# Varying a minibinder against a bacterial PIN domain protein

Target, a bacterial PIN domain-containing protein: MNKLRIILDTNILISGLLLSSSRVGEVFDIVTQNHILLISENTFTEFYLTITKRKFDKYLSFEKRIQFLGQLKAKALLINVIEIIDICRDSKDNKFLELAVSGKADFIVTGDNDLLVLNPFRDIEIITVSDFLNRFT

Starting design, a 67-residue minibinder: DLERRLREAEERTAGMTIEERRRVFREARAAISRMPDGREKLAELAALLFIPGVKEEIRDLFEEYLQ

## The site

The site is a mostly helical surface running from target F44 to L77. Binder helix 3 lies across it: L42 meets target F62 and E63, A46 meets target Y48 and I66, and L49 and F50 share target F44. On the same helix, R39 reaches a charged patch formed by target R54, D57 and R65. Binder helix 1 touches target Y48 and L49, while helix 4 follows the target from I66 to A76. Both chains have an L49, an F62 and a Q67, so watch which chain is meant.

All structures and effects described here come from computation, not experiment. Each trial edits the binder and is compared with the template, meaning the best design so far.

## Trial 1: E3V/F62M/Y65N

Binder E3, in helix 1, rests on target L49. In helix 4, F62 covers target I66, Q67 and G70, and Y65 leans on target Q67. Should the binder carry these edits, its predicted affinity will fall, so the template stays. No reliable pose emerges. Removing two aromatic rings may thin the packing of helix 4, but the edits cannot be judged separately.

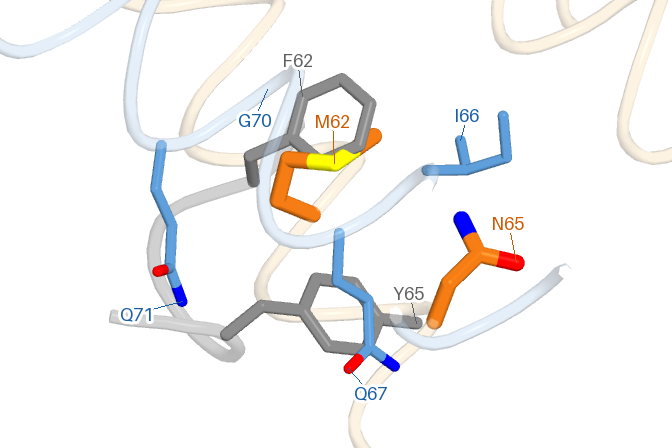
F62M and Y65N near target I66, Q67, G70 and Q71, with old side chains in gray, new ones in orange and target residues in blue. Dashes in these pictures mark polar contacts in a single prediction; the discussion ignores those that don't recur across predictions.

## Trial 2: R39E

Binder R39 forms a salt bridge with target D57 and lies against target R54 and F62, close to the positive charges of target R54 and R65. Taken on its own, R39E appears to disfavor predicted binding strongly, and it is dropped. The model cannot place the variant with confidence. Glutamate might seem suited to the neighboring arginines, but the pairing with target D57 probably matters more.

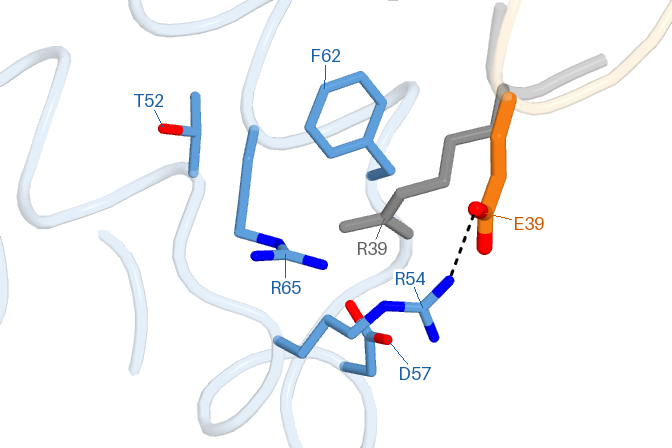
R39E with target T52, R54, D57, F62 and R65.

## Trial 3: L49K

Binder L49 sits against target F44, L69 and G70, and its backbone hydrogen-bonds to target K73. Per the model, L49K probably impairs recognition of the target severely, and the template stands. There is no dependable pose to inspect. The likely cost is that of pulling a charged group out of water and onto a nonpolar patch.

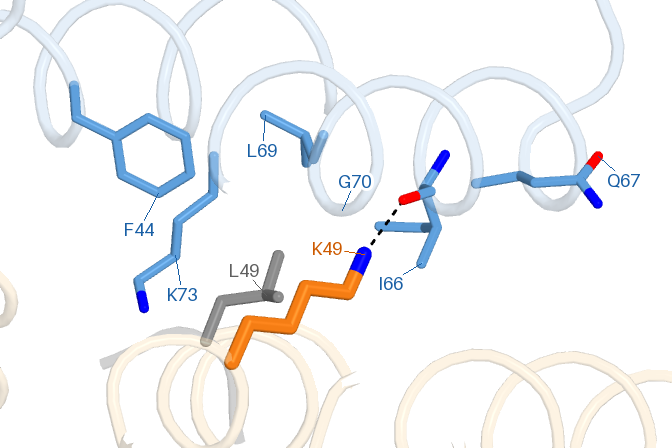
L49K with target F44, I66, Q67, L69, G70 and K73.

## Trial 4: E3K/R39S/Y65A

Binder E3 touches target L49, R39 pairs with target D57, and Y65 contacts target Q67. Here the three edits lower predicted binding sharply, and none is kept. The bound arrangement is uncertain. Serine is too short and lacks the charge to replace arginine in a salt bridge, though the other edits may also contribute.

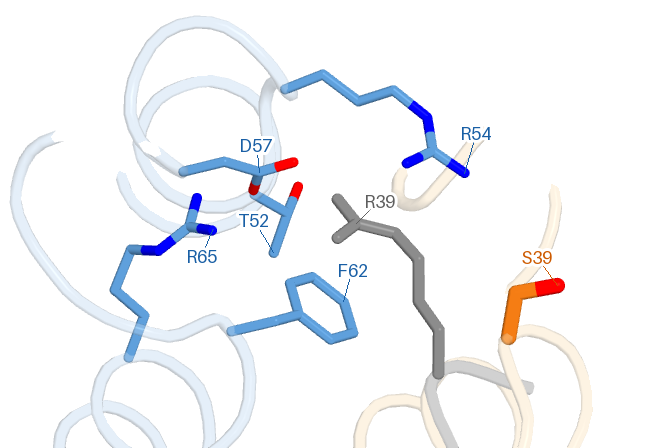
R39S, with the variant laid onto the template's pose, near target T52, R54, D57, F62 and R65.

## Trial 5: L2M/I58L

Binder L2, in helix 1, contacts target Y48, and I58, in helix 4, lies against target K73. With this pair in place, affinity is expected to fall, so the template is unchanged. The model settles on no trustworthy pose. Both edits preserve hydrophobicity, which suggests that shape matters at one or both positions.

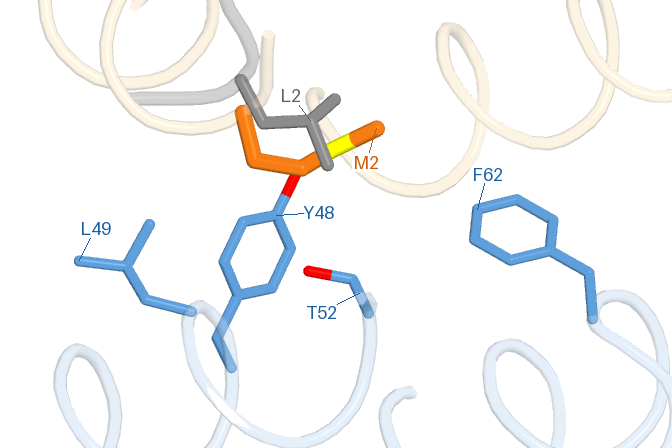
L2M with target Y48, L49, T52 and F62.

## Trial 6: L2P/E10L

Both positions belong to binder helix 1, where L2 touches target Y48 and E10 has no lasting contact with the target. Taken together, the edits appear to favor predicted binding, and L2P/E10L becomes the template.

Binder P2 still meets target Y48, and L10 finds no steady partner. Proline is well tolerated at the start of a helix and may stiffen it, while leucine favors helical structure. The contacts alone do not explain the gain or assign it to either edit.

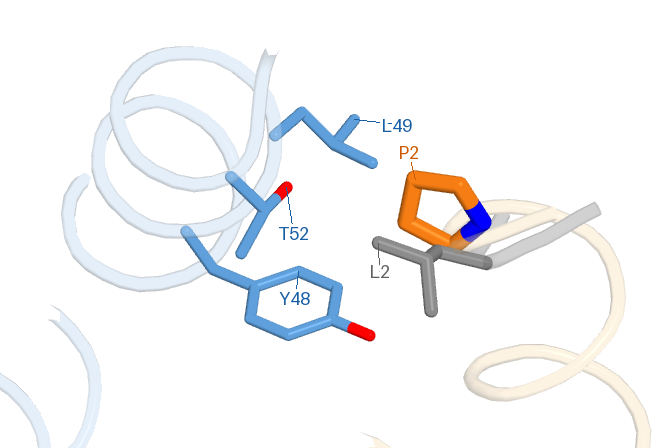
L2P with target Y48, L49 and T52.

## Trial 7: F62V

In the current template, binder F62 in helix 4 rests only on target G70. Per the model, F62V probably enhances recognition greatly, and it is carried forward.

Binder V62 touches target G70, Q71 and A74, although binder K55 loses a hydrogen bond to the backbone of target A74. Glycine and alanine let a neighboring helix come close, so a compact valine may fit this surface better than a bulky ring.

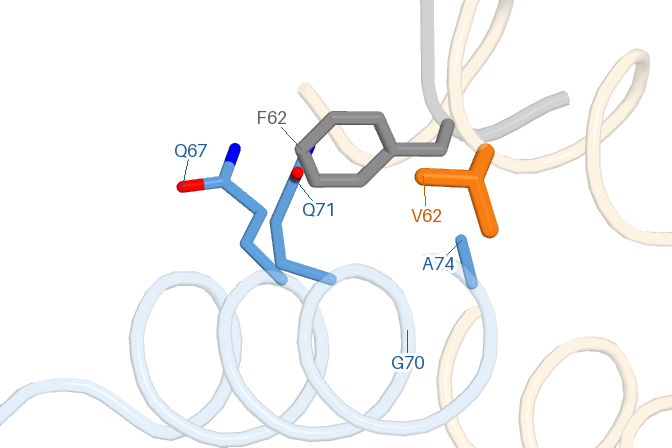
F62V with target Q67, G70, Q71 and A74.

## Trial 8: R39F/Q67N

Binder R39 still bridges to target D57 and lies along target R54 and F62. The binder's terminal Q67 only grazes target Q67 and Q71. Here R39F/Q67N lowers computed binding steeply and is discarded. No convincing pose is found. Phenylalanine offers bulk but no charge, making the loss of the salt bridge a plausible cause, although the edit is not isolated.

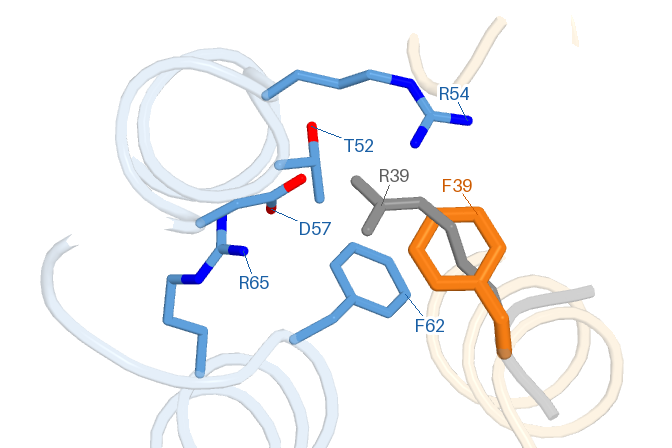
R39F, with the variant laid onto the template's pose, near target T52, R54, D57, F62 and R65.

## Trial 9: R39S

Serine now replaces binder R39, the partner of target D57, with no accompanying edit. Should the binder carry R39S, its modelled affinity will fall sharply, so arginine stays. Again the variant cannot be placed reliably. Any relief from the nearby positive charges seems too small to pay for losing arginine's salt bridge and packing.

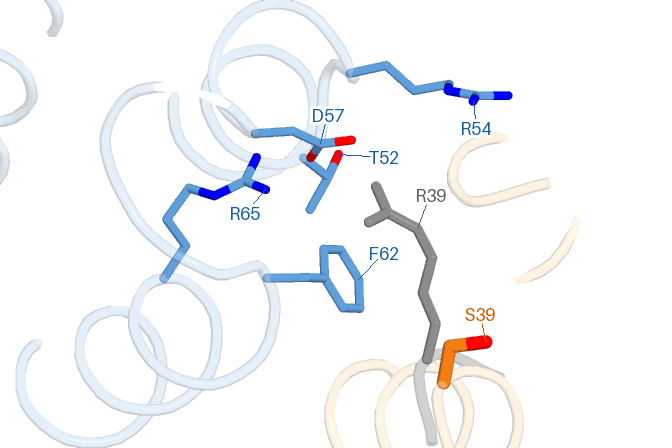
R39S with target T52, R54, D57, F62 and R65.

## Trial 10: L42I/Q67L

Binder L42, in helix 3, contacts target F62 and E63, while binder Q67 brushes target Q67 and Q71. As a pair, the edits appear to disfavor predicted binding and are not kept.

Binder I42 retains its neighbors and adds target I66, whereas L67 makes no stable contact. The contacts give no clear explanation. Isoleucine's lower helix propensity or an exposed terminal leucine could be responsible.

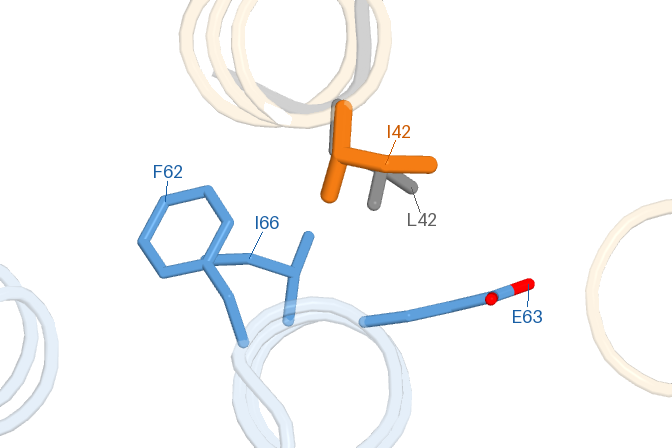
L42I with target F62, E63 and I66.

## Trial 11: R39M/A43L

Binder R39 and A43, a turn apart in helix 3, both touch target F62, and R39 also pairs with target D57. Per the model, R39M/A43L probably impairs recognition badly, and the template holds.

The binder shifts position, neither new residue keeps a steady hold on the target, and binder V62 leaves target A74. Methionine has much of arginine's length without its charge, so the salt bridge may help to orient the binder. A43L could share the blame.

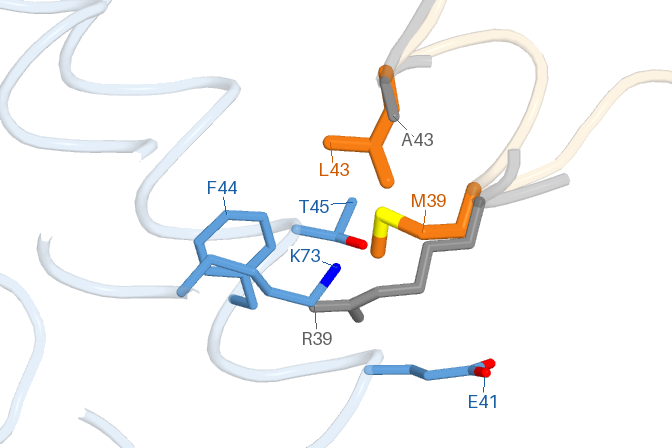
R39M and A43L, with the old binder laid onto the new pose, and target E41, F44, T45 and K73.

## Trial 12: L66Q

Binder L66, in the tail after helix 4, lies against target I66 in this template. Here L66Q lowers predicted binding, so leucine remains.

Binder Q66 only skims target Q71. Binder Y65 gains a backbone hydrogen bond to target Q67, but P2 loses touch with target T52. The new bond apparently does not make up for the lost packing.

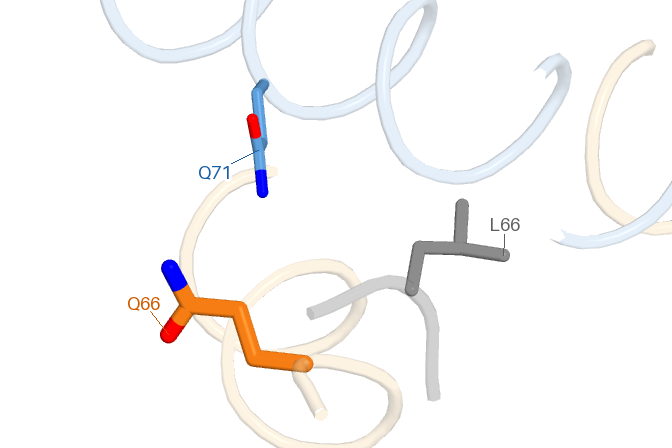
L66Q, with the old binder laid onto the new pose, near target Q71.

## Trial 13: L49M

Binder L49 occupies the patch made by target F44, L69 and G70. If the binder carries L49M, its affinity is predicted to fall, and the edit is set aside.

Binder M49 keeps the same neighbors and the backbone hydrogen bond to target K73, so the contacts do not explain the decline. A flexible, unbranched side chain may cost more to fix in place.

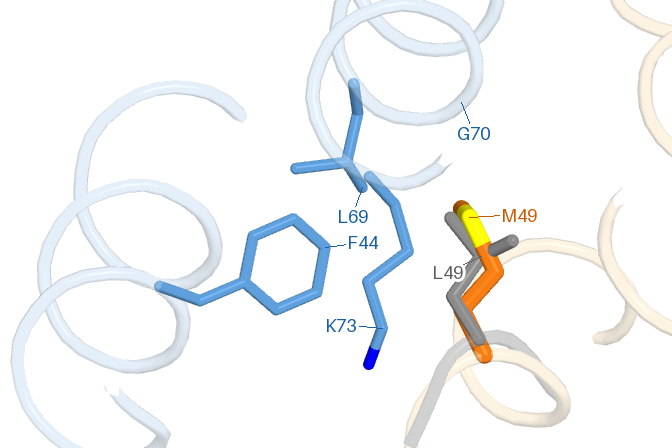
L49M with target F44, L69, G70 and K73.

## Trial 14: R29A

Binder R29, in helix 2, has no persistent contact with the target. Taken on its own, R29A appears to disfavor modelled binding heavily and is rejected. The model offers no confident placement, and no lost interface contact accounts for this. The arginine may support the binder's own fold or charge balance.

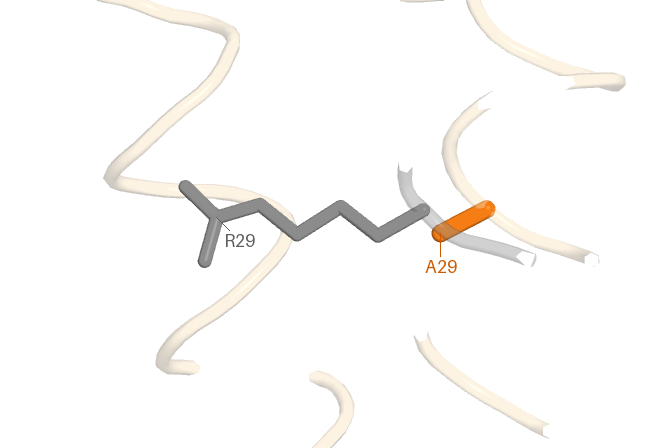
R29A, with the variant laid onto the template's pose and no target residue close enough to draw.

## Trial 15: P2L/A43R/L49M

Binder P2 touches target Y48 and T52 and makes a backbone hydrogen bond to that tyrosine. Binder A43 meets target F62, and L49 meets target F44, L69 and G70. Per the model, this combination probably impairs recognition severely, and the template stays.

The pose is unresolved. L49M is already unfavorable alone, and A43R may add unwelcome charge near the target's arginines, but each edit's share is unknown.

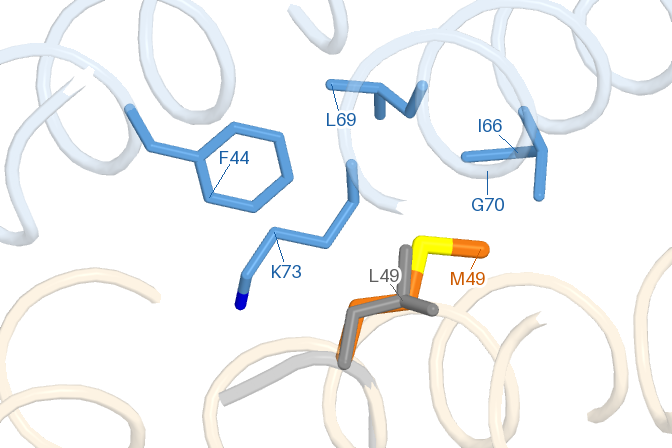
L49M with target F44, I66, L69, G70 and K73.

## Trial 16: L66I

Binder L66, resting on target I66, is exchanged for its isomer. Here L66I lowers computed binding and is not adopted.

The new isoleucine makes only glancing contact with target Q71, and binder V62 loses its contact with that residue. Since glutamine also fares worse than leucine, this position seems to depend on leucine's shape and not simply on hydrophobicity.

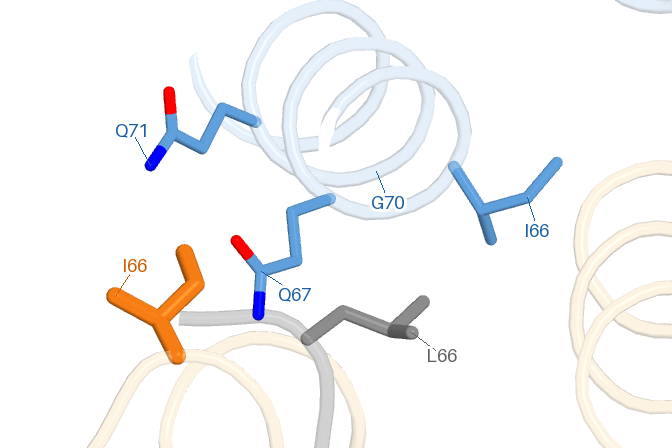
L66I with target I66, Q67, G70 and Q71.

## Trial 17: P2L

This edit restores the starting leucine in place of binder P2, which contacts target Y48 and T52. Should the binder carry P2L, its predicted affinity will fall, so proline stays.

Binder L2 reaches target Y48, T52 and F62 but lacks the backbone hydrogen bond to target Y48, and binder A43 loses target F62. Proline is therefore favored in its own right, perhaps because it holds the backbone in position for that bond.

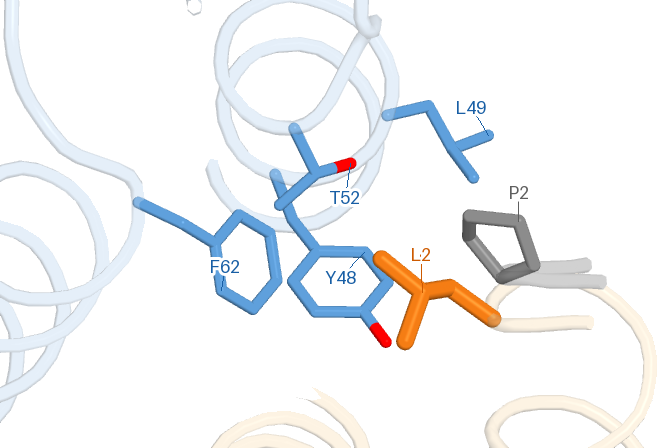
P2L with target Y48, L49, T52 and F62.

## Trial 18: A43Y/L49I/F50M

All three positions lie in binder helix 3. A43 touches target F62, L49 touches target F44, L69 and G70, and F50 covers target F44, T45 and Y48. Taken together, the edits appear to favor predicted binding, and all enter the template.

Binder Y43 stays on target F62. I49 keeps leucine's contacts and also presses against target K73, while M50 retains target F44 and Y48 but not T45. Elsewhere, binder L6 and A46 gain contact with target Y48, and I51 gains a backbone hydrogen bond to target K73. The helix may seat more snugly overall, but no single edit can take the credit.

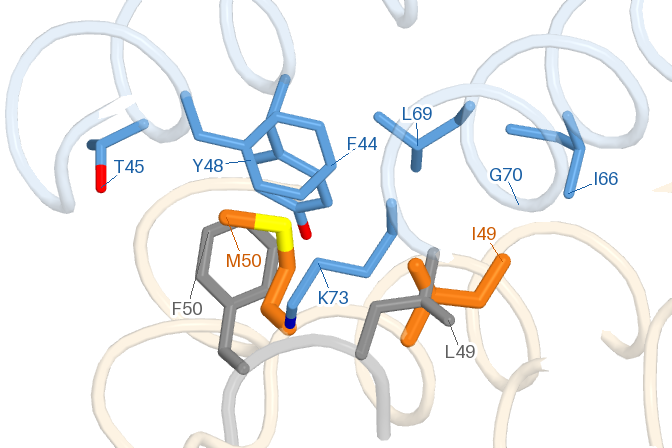
L49I and F50M with target F44, T45, Y48, I66, L69, G70 and K73.

## The final design: L2P/E10L/A43Y/L49I/F50M/F62V

The best design of the series is: DPERRLREALERTAGMTIEERRRVFREARAAISRMPDGREKLYELAALIMIPGVKEEIRDLVEEYLQ

It combines the edits of trials 6, 7 and 18. Its predicted binding is far better than that of the starting design, and its interface is modelled with confidence.

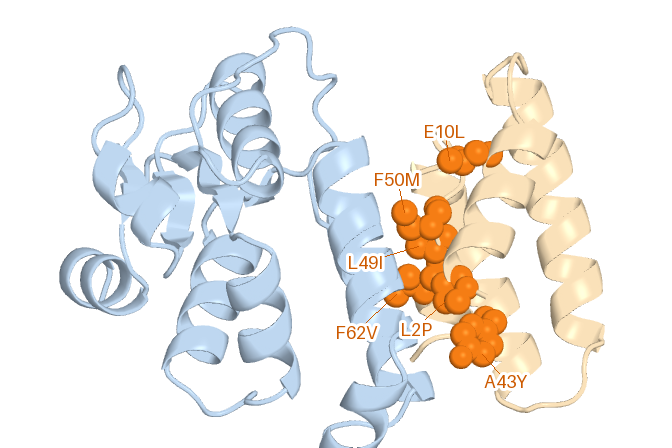
The whole final complex, with the target in pale blue, the binder in pale orange and side chains that differ from the start as orange spheres.

## What this target wants from a binder

The predictions favor a largely nonpolar helix 3 with arginine at binder position 39, paired with target D57. Every variant that replaces this arginine fares far worse, despite the positive charges around it. At binder position 49, a branched aliphatic residue suits target F44, L69 and G70. The best combination has I49, with M50 on target F44 and Y48, and L42 and Y43 on target F62.

On either side, the model favors proline at binder position 2 against target Y48, a compact valine at 62 against target G70 and Q71, and leucine at 66. Binder K55 and I58 complete the interface around target K73 to A76, although neither is varied alone.

The predictions argue against lysine or methionine at binder position 49, a bulky phenylalanine at 62, and glutamine or isoleucine at 66. They also favor keeping binder R29, even though it has no steady contact with the target.